Q: Which residue stands out at this site?

A: An isoleucine in a target loop, next to a glycine, offering a nonpolar surface in a site rich in arginines. The target is an mRNA interferase from Bacillota, and the binder is a nanobody. Structures and changes in binding alike are computed here, and none is measured.

Q: These are the sequences, numbered sequentially rather than by an antibody scheme.

Target: MRHEKIYRGEIYLAKLDFVIGIKQGEVRQVLIIQNNIGNYFNDTVIIAVITSHIQKSDLPTHVRLSYGYGLVKDSIVMLEQLRTVDKRRLGIRVDSLNNKDLLKVNRSLLISIGIVPG

Starting nanobody: QVQLQESGGGLVQAGGSLRLSCAASAAITDSILVGWYRQAPGKERAAAAAAYGDRIFVAADSVKGRFTISRDNAKNTVYLQMNSLKPEDTAVYYCAAVDFDRDGYQYWGQGTQVTVSS

Modelled complex:
Amino acid sequence: MRHEKIYRGEIYLAKLDFVIGIKQGEVRQVLIIQNNIGNYFNDTVIIAVITSHIQKSDLPTHVRLSYGYGLVKDSIVMLEQLRTVDKRRLGIRVDSLNNKDLLKVNRSLLISIGIVPG
Amino acid sequence: QVQLQESGGGLVQAGGSLRLSCAASAAITDSILVGWYRQAPGKERAAAAAAYGDRIFVAADSVKGRFTISRDNAKNTVYLQMNSLKPEDTAVYYCAAVDFDRDGYQYWGQGTQVTVSS
């Protein structure tokens, strides 16, 4: 039985079968970035991949989370790693972003998809 | 159809330890994401720990270093070891499982009460 409600800004553990740079079948933290109308009506959601690997060069499409959300600390949301996934790939909901971090995500997403210059 | 039953809750003094058990009615394979949630009075349910295959996910700062999830696949059982308990750990603890090979179907236990007295 699938979660009844999924909201933008929530963090899930999800099984990602076909993601560049990630082993097939790996479970990762993901951020829900799809609008809530889509989250309610669609069988799929749009997600951004979260990584615990802190890198020296930060891309403008990366958002470092301001505190440890859910089950992993020192995490980066990669807004250049967007995927549409079936809701059935979403497992355990671990947390939701605070408003401050979500605003950073919104900015980085606009950069990633070419609406705002980096 | 998998059924989950929690046990091991109860009353414990601050600083004490408890080990919660979650017995599953069917095999818990490496394709099953397992986790523990807790819900304190007046608060939303929050993830405490999760495991997938050999990967362990533990909740952020509030339980860091104090809670450990483990599994015994031979006994179809998942455990949550809770050490250095604090009154704020008082909650109903739920076991959950997600079967990604069965369309992401989610199984929930009925919950077990943990009460930490000061």
């Amino acid at each position: 039985m699938r979660h009844e409600k999924i909201y933008r800004g929530e963090i899930y553990l999800a099984k990602l079968d076909f993601v560049i740079g990630i082993k097939q079948g790996e479970v990762r933290q993901v951020l829900i970035i799809q609008n809530n109308i889509g989250n309610y009506f669609n069988d799929t959601v749009i997600i951004a991949v979260i990584t615990s690997h802190i890198q020296k060069s930060d891309l403008p499409t990366h958002v470092r989370l301001s505190y440890g959300y859910g089950l992993v600390k020192d995490s980066i949301v990669m807004l250049e790693q967007l995927r549409t996934v079936d809701k059935r790939r979403l497992g355990i909901r671990v947390d939701s972003l605070n408003n401050k971090d979500l605003l950073k995500v919104n900015r980085s997403l606009l950069i990633s998809i070419g609406i705002v210059p980096g | 159809q998998v059924q989950l039953q929690e046990s091991g809750g109860g009353l414990v003094q601050a600083g004490g330890s408890l080990r919660l058990s979650c017995a599953a009615s069917a095999a818990i394979t490496d394709s099953i994401l397992v986790g523990w949630y807790r819900q304190a009075p007046g608060k939303e349910r929050a993830a405490a720990a999760a495991a997938y295959g050999d990967r362990i996910f533990v909740a952020a700062d509030s339980v860091k270093g104090r809670f450990t999830i483990s599994r015994d696949n031979a006994k179809n059982t998942v455990y949550l070891q809770m050490n250095s308990l604090k009154p704020e750990d008082t909650a109903v603890y739920y076991c959950a499982a997600v079967d990604f090979d069965r369309d992401g179907y989610q199984y929930w236990g009925q919950g077990t009460q943990v009460t930490v007295s000061s």

How do they meet?

A: That isoleucine is target I92, met by binder L33 in CDR1 and Y37 in the framework. CDR2 lies against target L13 and V27, while CDR3 reaches K15, R88, R89 and G91. Each step swaps binder residues in the reference, meaning the best design so far.

Q: Suppose L33F+Y52F goes in. What happens to binding?

A: It is predicted to weaken greatly. In the reference, L33 rests against target L13, G91 and I92, and Y52 in CDR2 against V27. The variant cannot be placed reliably, so its contacts are unknown. A ring at 33 may be too bulky, though Y52 also loses its hydroxyl.

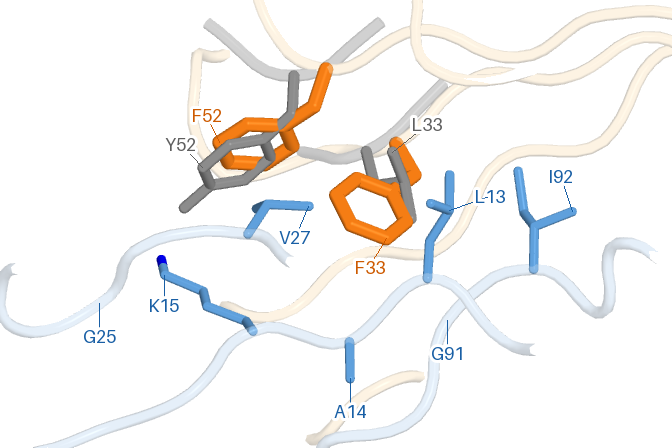
L33F+Y52F near target L13, V27 and I92, with old side chains gray, new ones orange and target residues blue. The close-ups each come from a single predicted structure, whose polar contacts are dashed; the discussion ignores those that don't recur across predictions.

Q: I'm worried Y52L+G104D+Y105V might wreck binding. Should I be?

A: Yes, predicted binding is far worse, with no dependable pose. The ring against target V27 is gone, and CDR3 changes at G104, which grazes target R88, and Y105, which has no steady partner. Losing glycine could restrict the loop, but any of the three may be responsible.

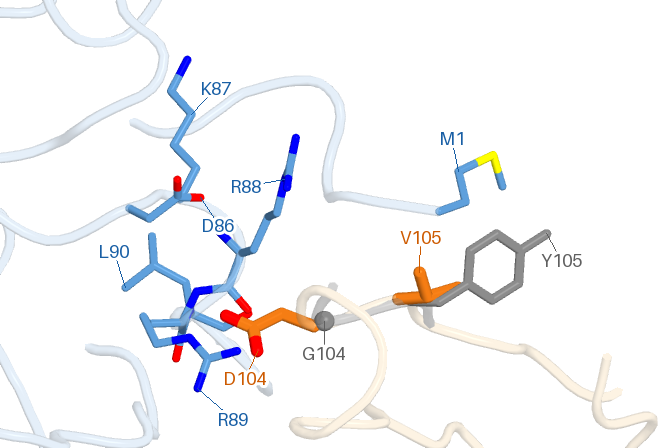
G104D+Y105V near target M1 and R88, overlaid on the reference pose.

Q: How does Y52K+F100W alter recognition of the target?

A: Predicted recognition worsens, and the pose is uncertain. F100 in CDR3 lies against target K15, R89 and G91, with a backbone hydrogen bond to R89. Tryptophan may be too large there, and lysine at 52 brings positive charge toward an already basic surface.

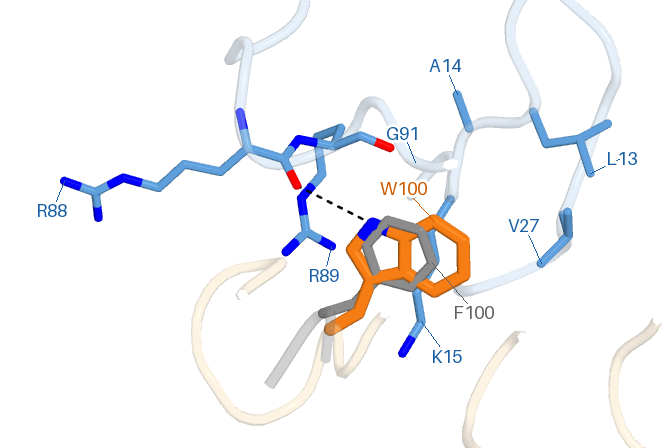
F100W beside target K15, R89 and G91.

Q: Pick the word for L33Y+R55H: stronger or weaker?

A: Weaker by far, in a prediction that settles on no clear pose. Another ring replaces the leucine facing target L13 and I92. CDR2 also gives up R55, which forms a salt bridge with target E26 and a hydrogen bond to the V27 backbone. Histidine is shorter and mostly uncharged, so both swaps are suspects.

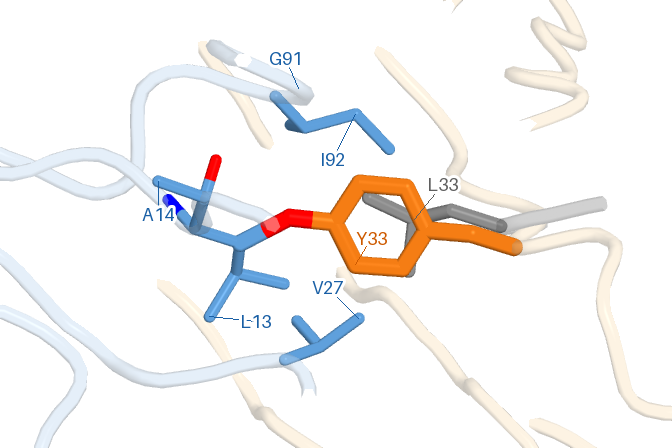
L33Y beside target L13, G91 and I92.

Q: Suppose I56V+Y105D is introduced. What then?

A: Binding likely improves, and this becomes the reference. Position 56 in CDR2 has no steady contact before or after, and D105 only brushes target M1. An acid may suit the basic surroundings, but the contacts don't explain the gain.

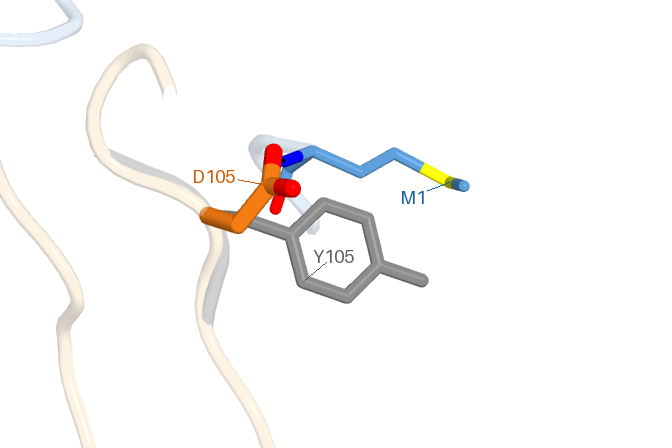
Y105D near target M1.

Q: Should I worry that A59M+Q106L might spoil binding?

A: No, it should enhance it, and both swaps are kept. A59 in CDR2 skims target G70 and L71, whereas M59 makes a backbone-to-backbone hydrogen bond with G70. Binder F57 gains a similar bond with V72, and binder K64 bonds to the L71 backbone.

In CDR3, Q106 trades its hydrogen bond to the target G91 backbone for leucine's light contacts with M1, R2, G91 and I92. Binder D103 loses its salt bridge with R88. Better seating of CDR2 may outweigh these losses, though neither swap is seen alone.

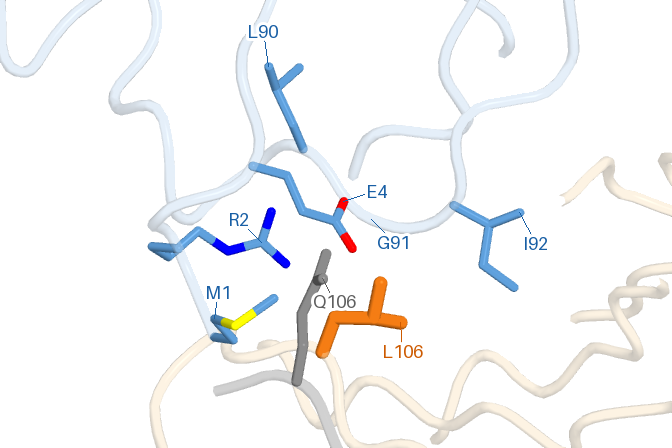
Q106L among target M1, R2, G91 and I92.

Q: What does V98N+F100S do to recognition?

A: It is expected to worsen sharply, leaving no trustworthy pose. V98 in CDR3 covers target G91, and F100 now spans A14, K15, R89 and G91. Glycine leaves the backbone open to close packing, which small polar replacements probably supply poorly.

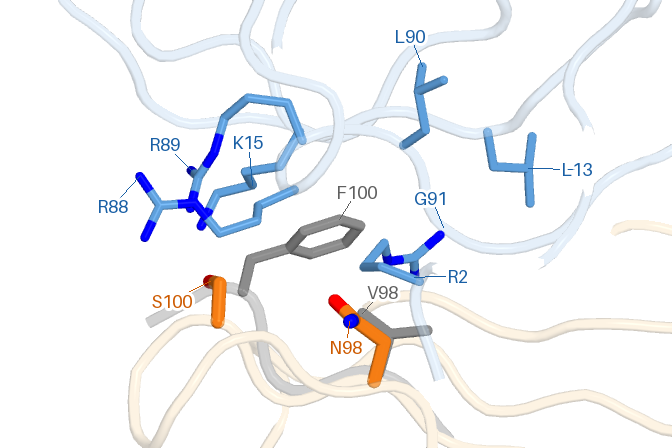
V98N+F100S near target K15, R89 and G91, overlaid on the reference pose.

Q: Stronger or weaker with I32T+V34A+Y52E?

A: Neither; the prediction is about equal, so the reference stays. In CDR1, position 32 remains without a steady partner and 34 still grazes target I92. E52 keeps the contact with V27 but lacks Y52's packing and hydrogen bond with K15. Binder D105 gains a salt bridge with target R2, while the bonds from binder K64 to L71, F100 to R89 and D101 to K15 disappear. Gains and losses may cancel.

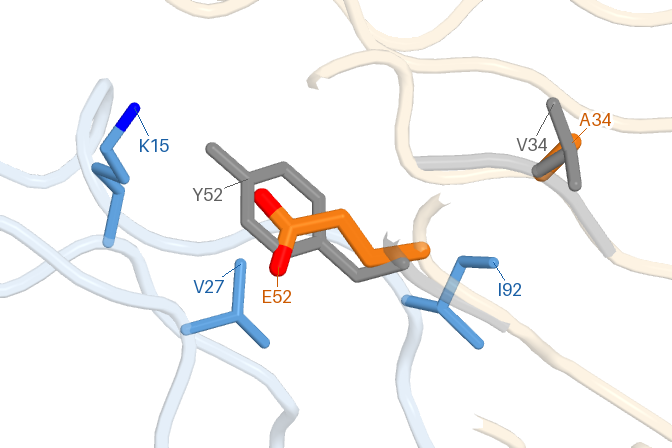
V34A+Y52E with target K15, V27 and I92.

Q: Suppose the binder takes F57G+V58I. How does it fare?

A: Binding probably weakens. F57 in CDR2 covers target L13, V27 and Q29 and pairs with the V72 backbone; glycine offers only a backbone hydrogen bond to Q29. I58 adds target I92 to valine's L13 and V94 contacts, but binder Y37 loses its bond to the R93 backbone. The extra packing seems too little to replace the ring.

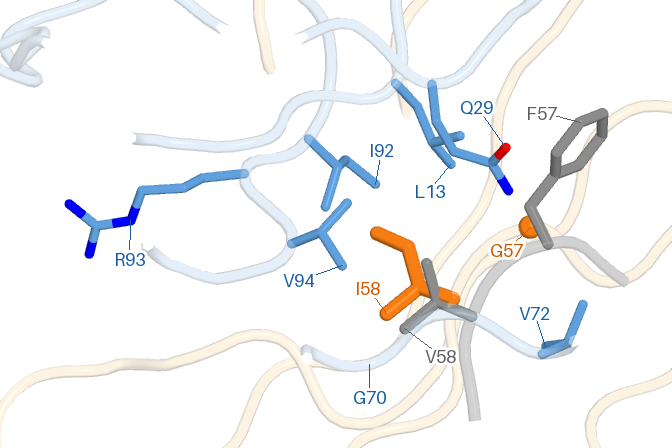
F57G+V58I with target L13, Q29, V72, I92 and V94.

Q: I'm uneasy about V98Q+F100E. Could it ruin binding?

A: Yes, a large drop is predicted, and the binder has no convincing placement. Glutamate might seem a match for target K15 and R89, but their side chains also have long nonpolar stems. F100 and V98 probably supply packing around these and G91 that polar groups cannot replace.

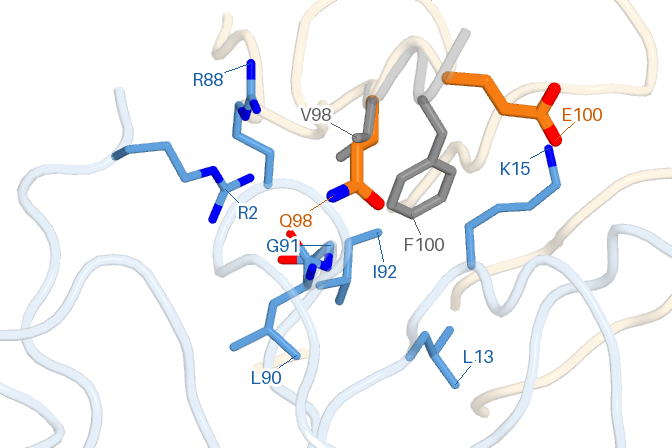
V98Q+F100E near target K15 and G91, overlaid on the reference pose.

Q: How does L33I+L106A change recognition?

A: Modelled recognition is far poorer. I33 retains target L13 and I92 but loses G91, and A106 keeps only a glancing contact with M1. Both positions withdraw from G91, so thinner coverage of that loop may matter, although the loss is large for such modest contact changes.

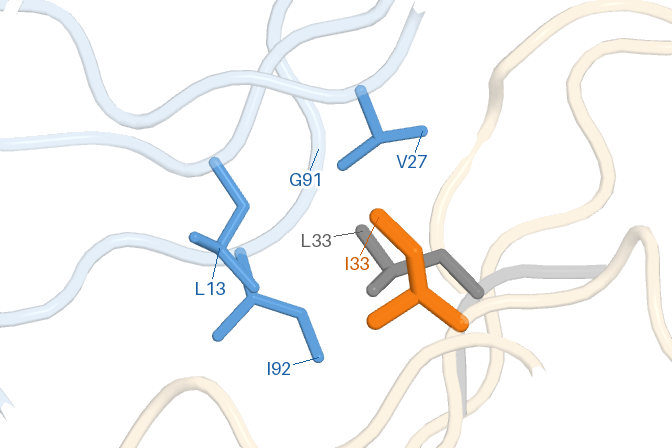
L33I with target L13, V27, G91 and I92.

Q: Which word fits V34A+Y52E+D103W, stronger or weaker?

A: Stronger, by prediction, and all three carry forward. A34 still grazes target I92, and E52 keeps V27 while giving up K15. Binder D105 gains the salt bridge with R2, L106 settles onto G91, and L33 shifts from G91 to V27. Binder V58 loses L13, and K64 its bond to L71.

The earlier version with I32T in place of D103W comes out even, so adding tryptophan or keeping I32 could make the difference. The contacts don't say which: D103 only brushes target R88, and W103 has no steady partner.

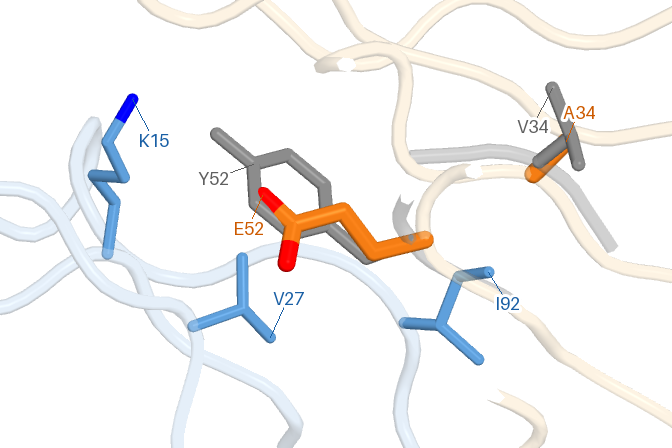
V34A+Y52E beside target K15, V27 and I92.

Q: Suppose E52D+F100M comes next. What happens?

A: Binding would probably fall steeply, and no pose is reliable. Aspartate shortens the side chain resting on target V27. Methionine stays nonpolar but lacks the flat ring that now lies across target K15, R89, L90 and G91. Either could cost packing.

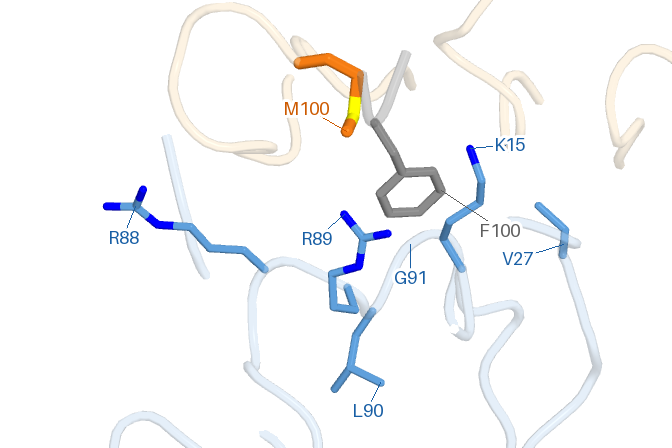
F100M near target K15, R89, L90 and G91, overlaid on the reference pose.

Q: Am I right to worry about A34V+D105E?

A: Yes, computed binding is much worse. Position 34 grazes target I92 either way, but E105 loses aspartate's salt bridge with R2 and finds no other steady partner. Since valine at 34 is tolerated in earlier references, the longer acid is the likelier cause, though it isn't isolated.

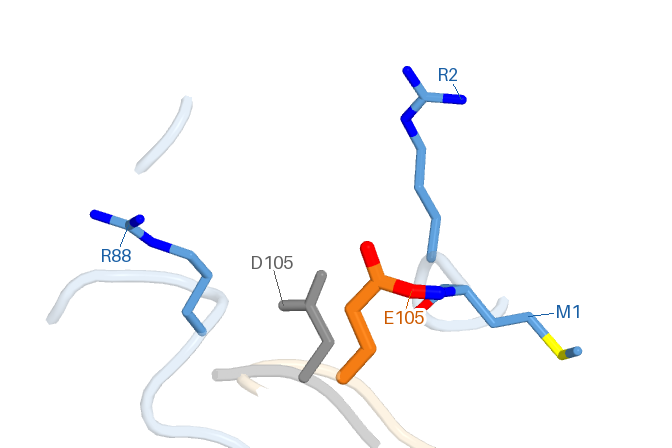
D105E near target M1, R2 and R88.

Q: How is recognition affected by A96R+F100G?

A: It worsens greatly in the prediction. In CDR3, R96 loses alanine's light touch on target I92, and G100 merely brushes R89 where the ring covers a broad patch. Binder W103 now reaches target A14 and K15, apparently without making up for it, and L33 loses V27.

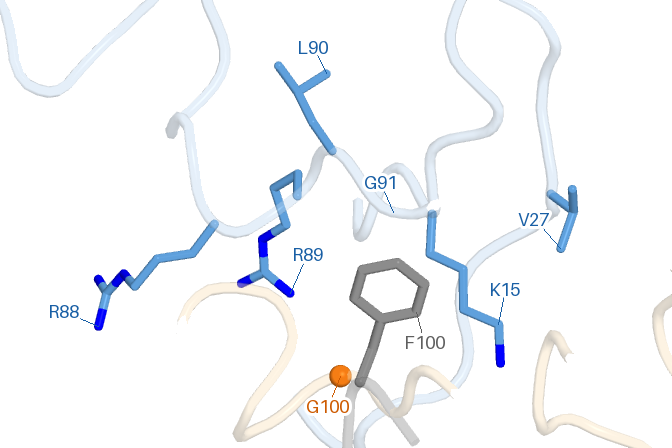
F100G with target K15, R89, L90 and G91.

Q: Choose for F57L+F100E: stronger or weaker?

A: Much weaker, as modelled, and the binder shifts position. L57 keeps target L13 and V27 and makes a backbone hydrogen bond to Q29, but the pairing with V72 is gone. E100 has no steady contact despite the basic residues nearby. Binder A50 and L106 come off target I92 and G91, and new contacts from binder D61 to G68 and Y69 evidently don't compensate.

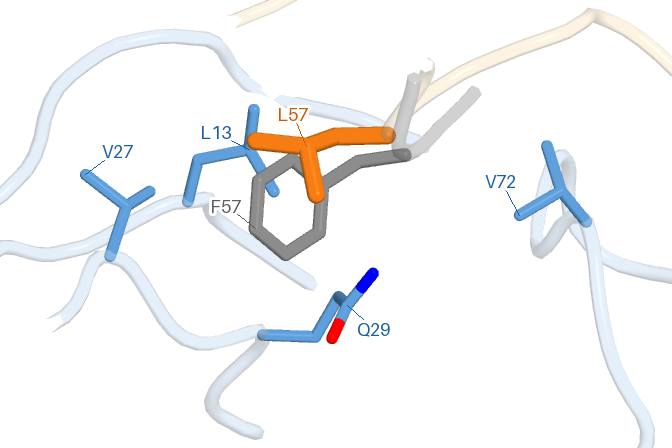
F57L with target L13, V27, Q29 and V72.

Q: Suppose A34N+F100I is made. What becomes of binding?

A: It likely weakens a great deal, with the pose left unresolved. Asparagine puts a polar group near target I92, and branched isoleucine probably cannot spread over K15, R89, L90 and G91 as a ring does.

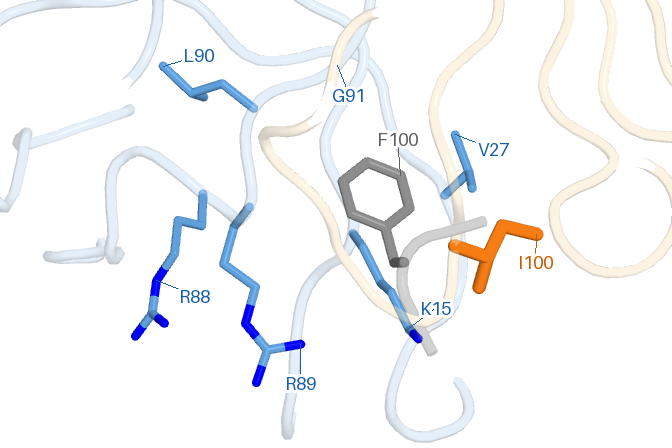
F100I beside target K15, R89, L90 and G91.

Q: I fear V58L+F100M might damage binding. Should I?

A: Yes, it is predicted to suffer badly, and placement is uncertain. V58 sits against target G70 and V94, where leucine may fit differently. Methionine at 100 now appears in two poor variants with different partners, which points toward loss of the ring without proving it.

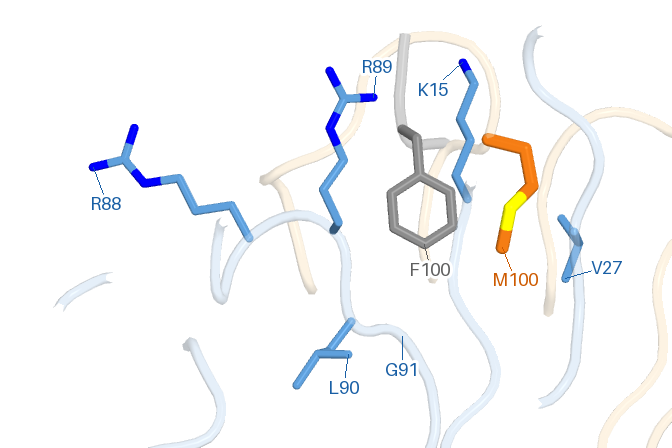
F100M with target K15, R89, L90 and G91.

Q: How does G35A+E52R+F100L alter recognition?

A: Predicted recognition is far worse, with no firm pose. Alanine adds bulk where G35 in CDR1 skims target I92, arginine reverses the charge beside V27, and leucine replaces the ring against K15 and R89. Their effects can't be separated.

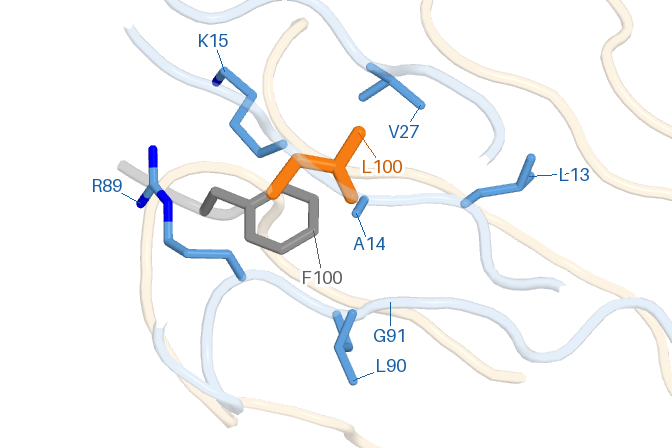
F100L near target K15, R89, L90 and G91, overlaid on the reference pose.

Q: Which design is best overall?

A: The one carrying V34A+Y52E+I56V+A59M+D103W+Y105D+Q106L. It is predicted to bind far better than the start, and its interface is modelled with confidence.

Its sequence is: QVQLQESGGGLVQAGGSLRLSCAASAAITDSILAGWYRQAPGKERAAAAAAEGDRVFVMADSVKGRFTISRDNAKNTVYLQMNSLKPEDTAVYYCAAVDFDRWGDLYWGQGTQVTVSS

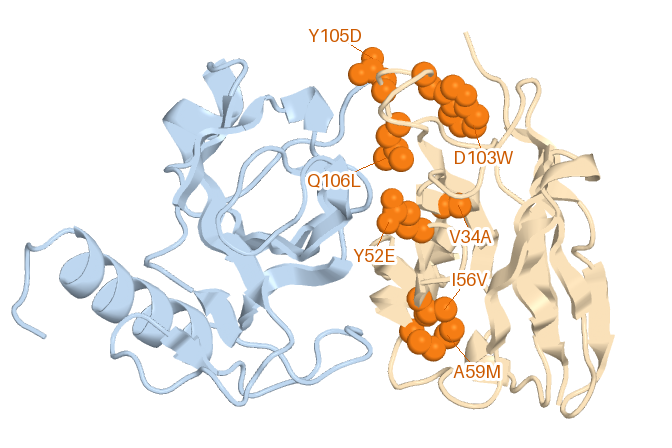
The final complex, with the target pale blue, the binder pale orange and side chains that differ from the start as orange spheres.

Q: So what does this target want from a binder?

A: The predictions favor nonpolar coverage of target L13, V27, G91 and I92. That means leucine at binder 33 and 106, and phenylalanine at 57 and at 100, where the ring also lies along target K15 and R89. Binder Y37 packs against I92 and bonds to the R93 backbone, V58 meets V94, and the backbones of 57 and 59 pair with V72 and G70.

They also favor well-placed acids, with binder D101 against target K15 and the short D105 against R2, and they accept glutamate at 52. Binder R55 ends up near target R28, a like-charge pairing that may be a liability.

They disfavor replacing F100 or F57, putting a ring or isoleucine at 33, making 98 polar, lengthening D105 and placing a positive charge at 52. Each of these comes with other swaps, so the warnings are inferences, best supported at 100, where every replacement tried belongs to a design predicted to bind worse.